Biochemist: How does a nanobody grip a largely helical surface where nonpolar side chains lie among lysines and an arginine? The target is a GIY-YIG nuclease family protein from Acinetobacter.

Its sequence is: MAFYTVTYDLNKKKDYAKFQEGIVKVSSNRYVKCTLSQYVIQSSLTATQIRMALHGFADNDDSILVLKLDIREWSYVNLPETVPNWLQKATNVGN

The starting nanobody is: QVQLVETGGGLVQPGGSLKLSCAASGSDFDDLLMGWYRQAPGKQRELVATMFGESSEISEDSVKGRFTISRDNAKNTVYLQMNSLKPEDTAVYYCNAIDLGGGGRNYWGQGTQVTVSS

Predicted structure:
Amino acid sequence: MAFYTVTYDLNKKKDYAKFQEGIVKVSSNRYVKCTLSQYVIQSSLTATQIRMALHGFADNDDSILVLKLDIREWSYVNLPETVPNWLQKATNVGN
Amino acid sequence: QVQLVETGGGLVQPGGSLKLSCAASGSDFDDLLMGWYRQAPGKQRELVATMFGESSEISEDSVKGRFTISRDNAKNTVYLQMNSLKPEDTAVYYCNAIDLGGGGRNYWGQGTQVTVSS
């Protein structure tokens, strides 16, 4: 299992519900939505596999970036409390 | 449980073609992230191609333009069309499936030998 951030732009259809369906599948429901355009997920897949699968839930011209994370330290401002709560629980690290 | 059955390997001369097939069963084919890997003697297994839904990608630079991945949804099968084969393409080719509906579980076929030799 590893942590990833997924950053995306949906251009034409903007079917965010379908894209979230992809997030659920690639993460086995282990995710948090940080902003309108970013998730943090936990997955046993590689970044390439995550990107390939998520593209199937998006349009051909949509942008997707997947980065592997080492979540040992974080800082935030003006995010939903679900974000730091999820990060603390998933990493077992308090901030 | 996903089961994968590979066919289509064999001996072929340089410049020849082969079409590999991998039939999948035991899960929803639309939820499978499919891949072809190959392993040459003494080398690590390497990713050749991936496919999910209608999206596909050839991952190995040395085979781009020569190999194509495709699918037949009615047969729950993915194919690897290999053209302009070279001796360095000699390997055991493995079908892989990741079941996104089943928690991302990984399944492998038995492998099929491809030998490119004069």
């Amino acid at each position: 299992m590893a942590f990833y951030t997924v950053t995306y732009d949906l251009n034409k259809k903007k079917d965010y519900a379908k894209f979230q369906e992809g997030i659920v599948k690639v993460s086995s429901n282990r995710y948090v939505k940080c902003t309108l355009s970013q998730y943090v997920i936990q997955s046993s897949l590689t970044a390439t596999q995550i990107r390939m699968a998520l593209h199937g839930f998006a349009d051909n011209d949509d942008s997707i970036l997947v980065l592997k994370l080492d979540i040992r330290e974080w800082s935030y401002v003006n995010l939903p409390e679900t974000v730091p709560n999820w990060l603390q629980k998933a990493t077992n690290v308090g901030n | 449980q996903v089961q994968l059955v590979e066919t289509g390997g064999g001996l072929v001369q340089p410049g020849g073609s082969l079409k590999l097939s991998c039939a999948a069963s035991g899960s929803d084919f639309d939820d499978l992230l499919m891949g072809w890997y190959r392993q040459a003697p003494g080398k690590q297994r390497e990713l050749v191609a991936t496919m999910f839904g209608e999206s596909s990608e050839i991952s190995e630079d040395s085979v781009k333009g020569r190999f194509t991945i495709s699918r037949d949804n009615a047969k729950n099968t993915v194919y690897l069309q290999m053209n302009s084969l070279k001796p360095e393409d000699t390997a055991v080719y493995y079908c892989n499936a990741i079941d996104l509906g089943g928690g991302g579980r990984n399944y492998w076929g038995q492998g099929t030998q491809v030998t490119v030799s004069s």

Structural biologist: Every structure and binding effect here is computed, not measured. Numbering is sequential, without an antibody scheme, and all substitutions are in the nanobody.

Biochemist: What does Asp31Leu + Gly53Arg do?

Structural biologist: Asp31 in CDR1 forms a salt bridge with target Lys25; Gly53 in CDR2 has no steady partner. The variant ranks far higher and becomes the reference, the design we build on and compare against. Leu31 rests against target Lys25. Arg53, despite nearby target Lys18, covers target Gly56 and Phe57 and hydrogen-bonds to that glycine's backbone, plausibly outweighing the repulsion.

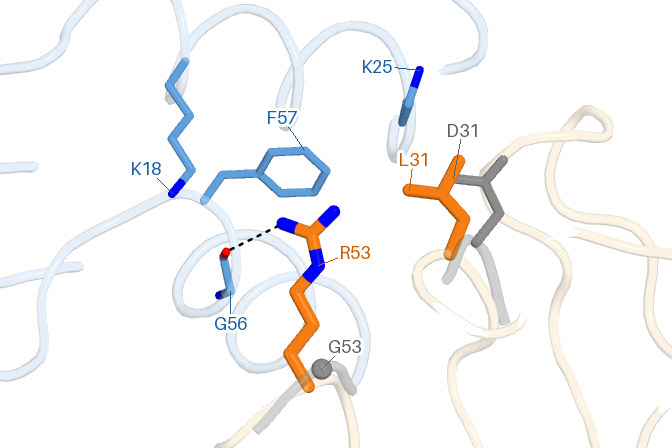
Asp31Leu + Gly53Arg, with old side chains gray, new ones orange, and target Lys18, Lys25, Gly56 and Phe57 blue. Each close-up shows one of several predicted models, with close polar atoms joined by dashes; a bond that most other predictions lack is treated as absent in the text.

Biochemist: And Leu33Ile + Phe52Ile?

Structural biologist: Leu33 in CDR1 touches target Gln49; Phe52 in CDR2 spans target Met52, Ala53, Gly56 and Phe57. Predicted binding weakens. Ile33 shifts to target Met52 and Ala53, while Ile52 keeps only target Gly56. New contacts elsewhere apparently cannot compensate.

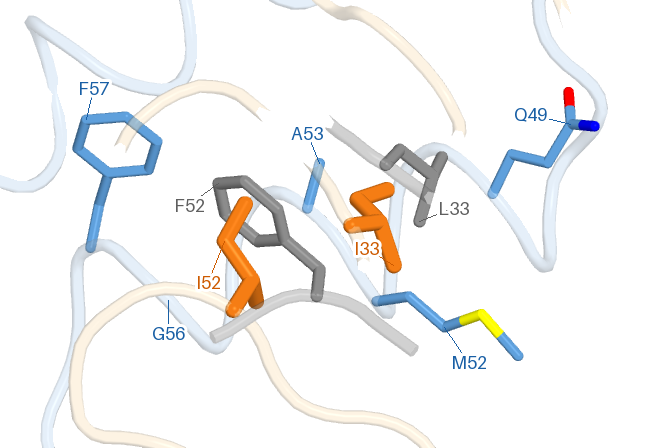
Leu33Ile + Phe52Ile beside target Gln49, Met52, Ala53 and Gly56.

Biochemist: What about Arg53Lys + Glu57Tyr?

Structural biologist: Arg53 bonds to the target backbone, and Glu57 in CDR2 pairs with target Arg51. This ranks lower. Tyr57 meets target Thr48 and Met52, but both polar links disappear, which probably explains the drop.

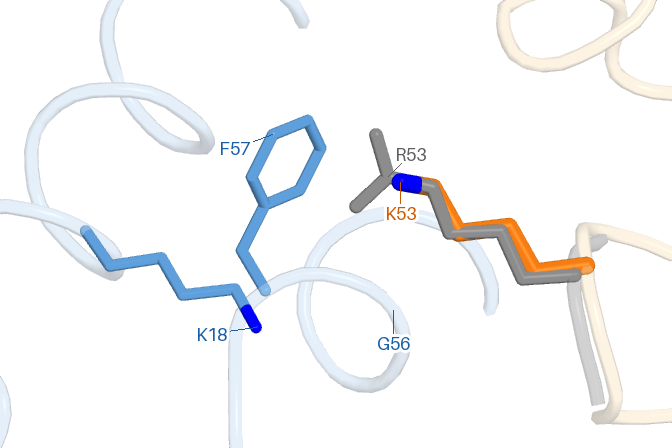
Arg53Lys near target Lys18, Gly56 and Phe57.

Biochemist: How does Glu57Asn + Leu100Ala fare?

Structural biologist: Glu57 bridges to target Arg51, and Leu100 in CDR3 touches target Ala53. The variant ranks far lower, with no reliable placement. Shortening both side chains may remove too much support.

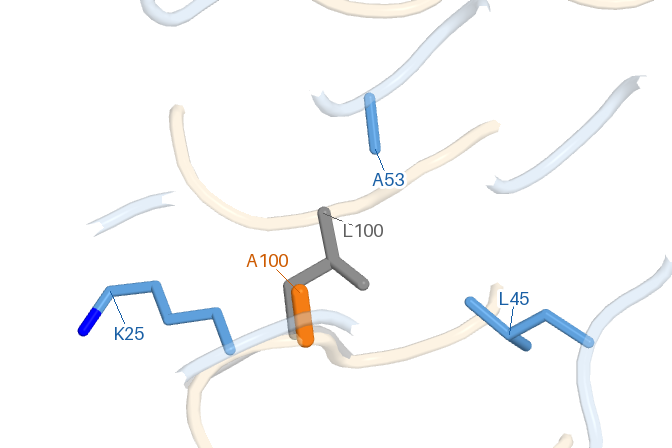
Leu100Ala overlaid on the reference pose, with target Lys25, Leu45 and Ala53.

Biochemist: And Ser55Val alone?

Structural biologist: Ser55 in CDR2 touches target Met52 and hydrogen-bonds to target His55. The substitution is predicted to strengthen binding and joins the reference. Valine lies against both residues, and nanobody Thr50 now reaches target Met52. Nonpolar contact seems worth more here than the hydrogen bond.

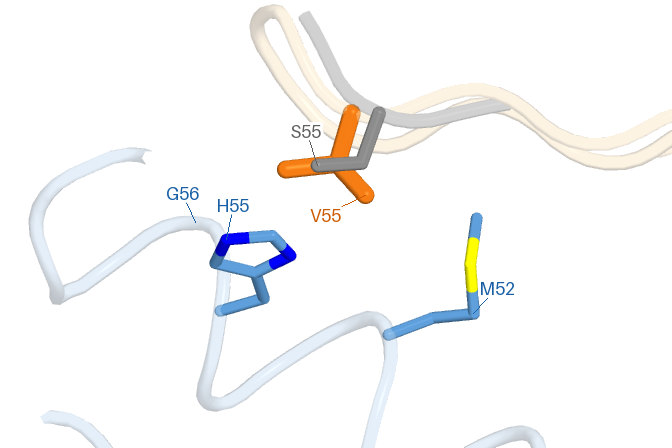
Ser55Val beside target Met52 and His55.

Biochemist: What happens with Phe52Ile + Leu100Glu?

Structural biologist: Phe52 covers target Ala53, Gly56 and Phe57; Leu100 grazes target Lys25, Leu45 and Ala53. Predicted binding diminishes sharply, and no dependable pose emerges. Losing the ring while placing charge near nonpolar surface may be responsible.

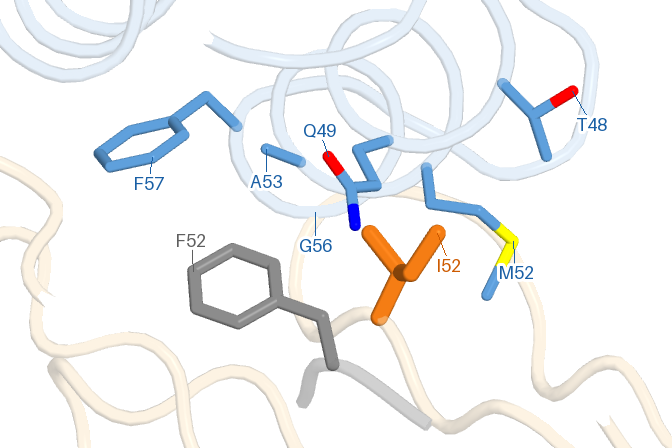
Phe52Ile overlaid on the reference pose, with target Ala53, Gly56 and Phe57.

Biochemist: And Leu31Asn + Val55Phe?

Structural biologist: Leu31 contacts target Lys25, and Val55 target Met52 and His55. The pair ranks lower. Asn31 only brushes the lysine; Phe55 lies against target His55, Gly56 and Asn60. Nanobody positions 50, 55 and 57 all lose target Met52, a likely cost.

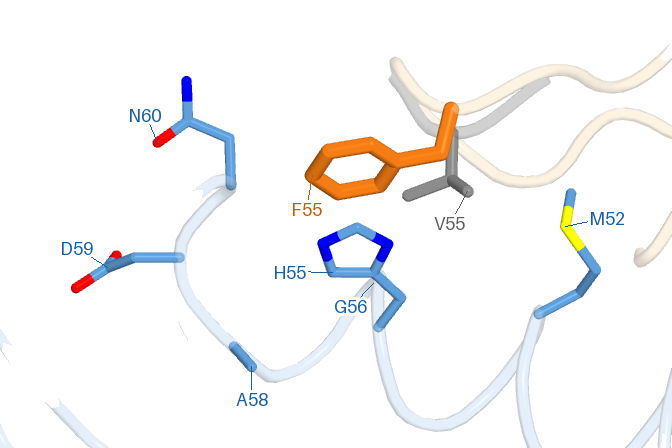
Val55Phe among target Met52, His55, Gly56 and Asn60.

Biochemist: What about Glu57Gln + Gly104Leu?

Structural biologist: Glu57 pairs with target Arg51 and touches target Met52; Gly104 in CDR3 makes no lasting contact. The pair is predicted to stabilize the complex and is carried into the reference. Gln57 keeps both partners, now hydrogen-bonding to the arginine, while Leu104 reaches target Val26 and Leu45. Added nonpolar burial may help, though neither substitution is isolated.

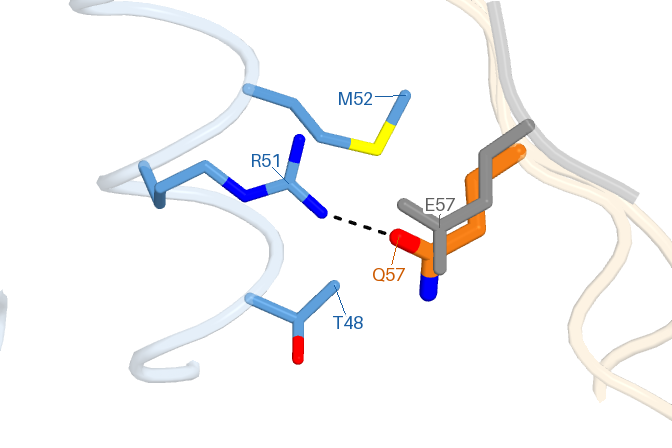
Glu57Gln beside target Thr48, Arg51 and Met52.

Biochemist: How does Arg53Leu + Leu104Gly compare?

Structural biologist: Arg53 engages target Gly56 and Phe57, and Leu104 target Val26 and Leu45. The variant ranks far lower. Leu53 retains only target Gly56, without the hydrogen bond, and Gly104 holds nothing steadily. Both losses could matter.

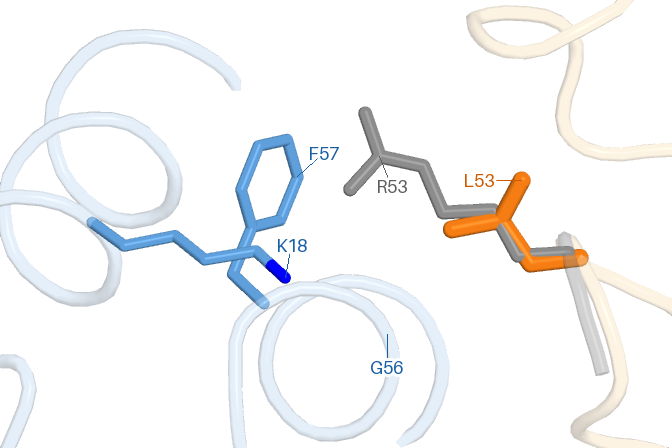
Arg53Leu near target Lys18, Gly56 and Phe57.

Biochemist: And Phe52Ser + Leu100Arg?

Structural biologist: Phe52 sits over target Ala53, Gly56 and Phe57; Leu100 now leans on target Lys25. Binding is predicted to weaken greatly, with no trustworthy pose. Serine probably leaves that patch uncovered, and arginine may repel the lysine.

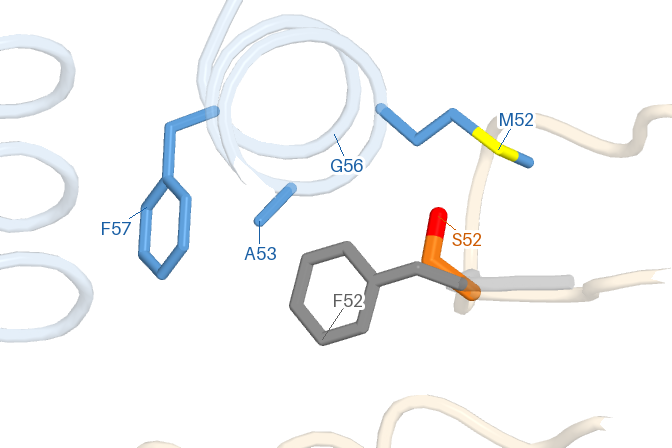
Phe52Ser overlaid on the reference pose, with target Ala53, Gly56 and Phe57.

Biochemist: What does Arg53Leu + Leu100Trp do?

Structural biologist: Arg53 bonds to target Gly56, and Leu100 meets target Lys25. This ranks much lower and cannot be placed confidently. Leucine's side chain cannot supply that hydrogen bond, and tryptophan may be too bulky.

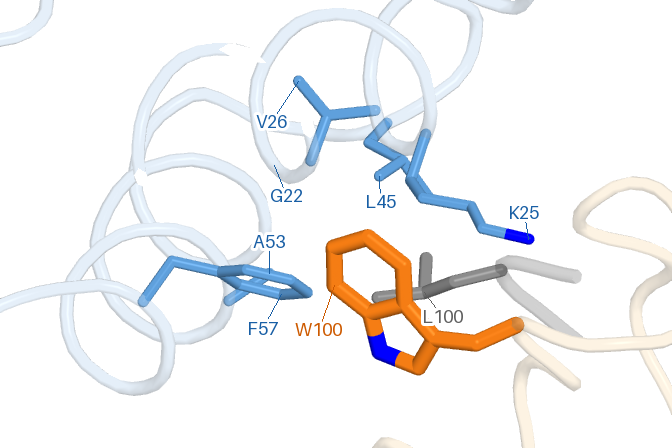
Leu100Trp among target Lys25, Val26, Leu45 and Ala53.

Biochemist: And Ser56Arg + Leu100Phe?

Structural biologist: Ser56 in CDR2 skims target Met52, while Leu100 touches target Lys25. The pair is predicted to destabilize the complex. Arg56 still only skims, and Phe100 adds target Leu45 and Ala53, so the contacts do not explain the result.

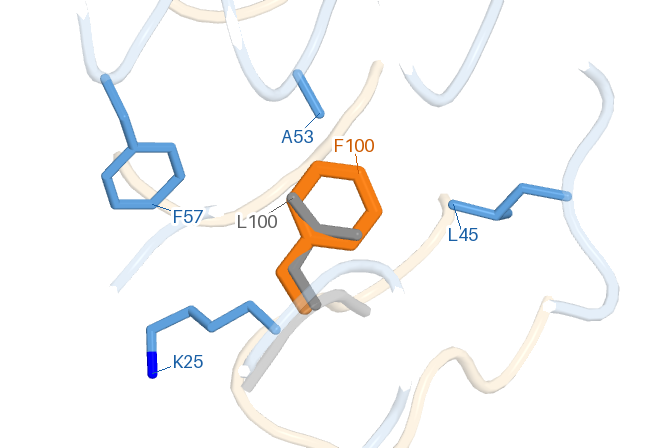
Leu100Phe beside target Lys25, Leu45 and Ala53.

Biochemist: What about Leu33Phe + Ser56Gly?

Structural biologist: Leu33 rests on target Gln49; Ser56 hardly reaches target Met52. The ranking is essentially unchanged, so the reference stays. Gly56 remains marginal, and Phe33 adds target Met52 and Ala53, suggesting room for a ring without evident benefit.

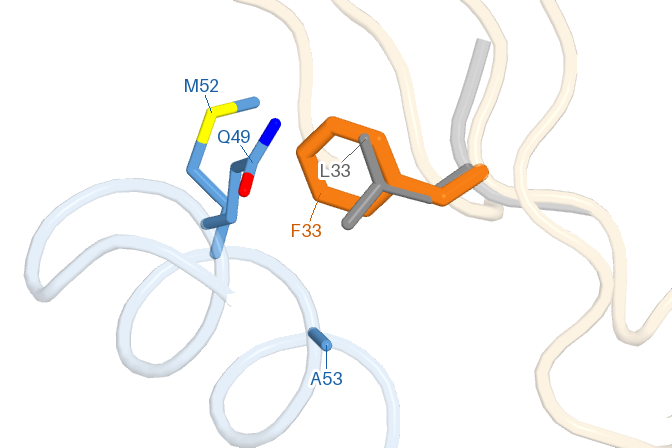
Leu33Phe beside target Gln49, Met52 and Ala53.

Biochemist: How does Leu33Ser + Ile98Ser fare?

Structural biologist: Leu33 meets target Gln49, and Ile98 in CDR3 meets target Leu45. Predicted binding diminishes greatly, leaving the pose uncertain. Small polar side chains presumably cannot replace that packing.

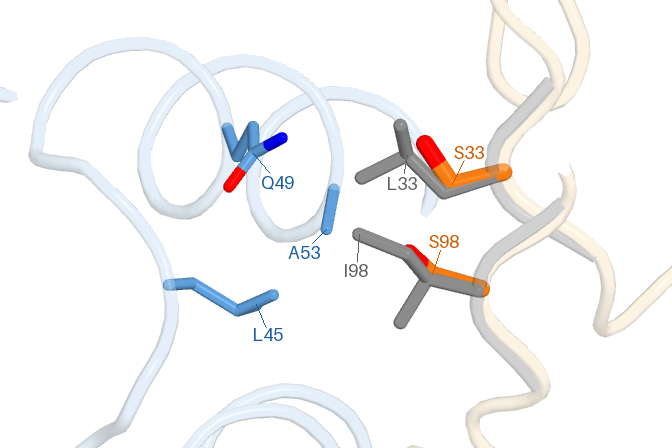
Leu33Ser + Ile98Ser overlaid on the reference pose, with target Leu45, Gln49 and Ala53.

Biochemist: And Phe52Asp alone?

Structural biologist: The ring covers target Ala53, Gly56 and Phe57. Aspartate ranks far lower, without a credible pose. This isolates position 52, where burying a charge against nonpolar surface, in place of a ring, is probably costly.

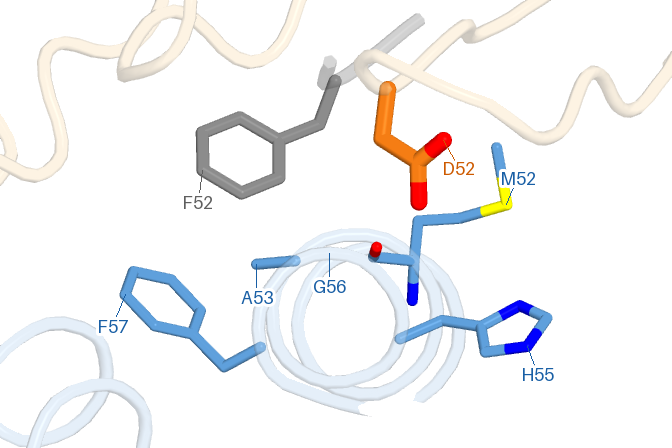
Phe52Asp overlaid on the reference pose, with target Ala53, Gly56 and Phe57.

Biochemist: What happens with Phe52Leu + Arg53Val?

Structural biologist: Both original residues contact target Gly56 and Phe57, and Phe52 also target Ala53. The modelled complex is strongly destabilized. Leu52 keeps only the alanine, and Val53 has no steady partner. Hydrophobicity without reach seems insufficient.

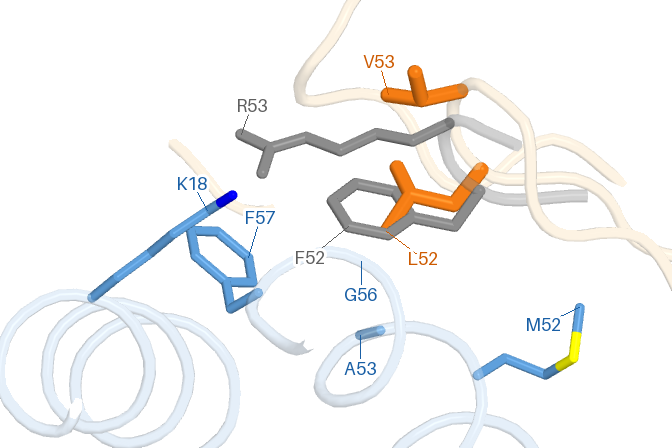
Phe52Leu + Arg53Val near target Ala53, Gly56 and Phe57.

Biochemist: And Leu33Thr?

Structural biologist: Leucine lies against target Gln49. Threonine is predicted to weaken binding. It makes no persistent contact, suggesting this position needs a longer nonpolar side chain.

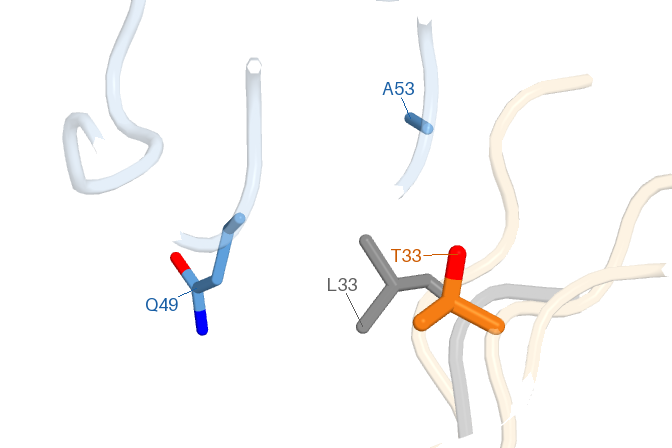
Leu33Thr near target Gln49 and Ala53.

Biochemist: What about Leu31Ile + Phe52Tyr?

Structural biologist: Leu31 touches target Lys25; Phe52 touches target Ala53, Gly56 and Phe57. The variant ranks lower. Those contacts all persist, and nanobody Arg53 is no longer close to target Lys18, so the contacts offer no explanation.

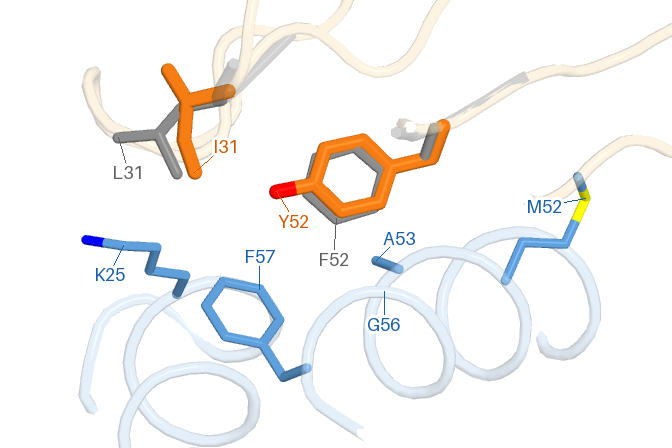
Leu31Ile + Phe52Tyr with target Lys25, Ala53, Gly56 and Phe57.

Biochemist: And Val55Thr + Gln57Ser?

Structural biologist: Val55 contacts target Met52 and His55; Gln57 touches that methionine and bonds to target Arg51. Predicted binding diminishes. Both replacements keep only the methionine, so losing the histidine and arginine contacts is the likely cost.

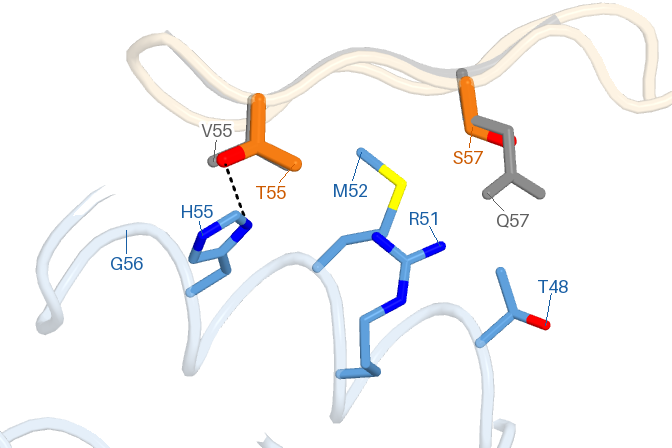
Val55Thr + Gln57Ser beside target Arg51, Met52 and His55.

Biochemist: Which design ranks highest overall?

Structural biologist: The one carrying Asp31Leu + Gly53Arg + Ser55Val + Glu57Gln + Gly104Leu. It ranks far higher than the start, with a confidently predicted interface.

Its sequence is: QVQLVETGGGLVQPGGSLKLSCAASGSDFDLLLMGWYRQAPGKQRELVATMFREVSQISEDSVKGRFTISRDNAKNTVYLQMNSLKPEDTAVYYCNAIDLGGGLRNYWGQGTQVTVSS

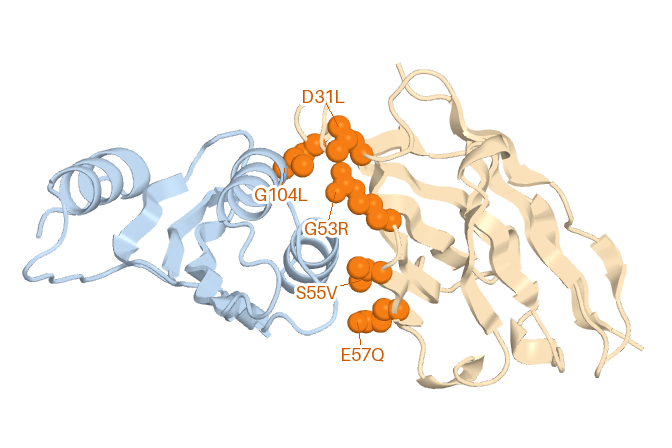
The whole complex, with target pale blue, nanobody pale orange and substituted side chains as orange spheres.

Biochemist: So what does this target want from a binder?

Structural biologist: The predictions favor nonpolar coverage with well-placed hydrogen bonds, centered on CDR2. There they prefer Phe52 over target Ala53, Gly56 and Phe57, Arg53 reaching the target backbone, compact Val55 against target Met52 and His55, and a residue at 57 able to bond to target Arg51. Around these, they favor sizeable nonpolar side chains: Leu31 and Leu100 on target Lys25, Leu33 on target Gln49, and Ile98 and Leu104 on target Leu45.

Only positions 33, 52 and 55 are varied alone, so the other preferences are less certain. The predictions argue against replacing Phe52 or Arg53, putting small polar residues at 33, adding charge or aromatic bulk at 100, and assuming that more contacts make a better design.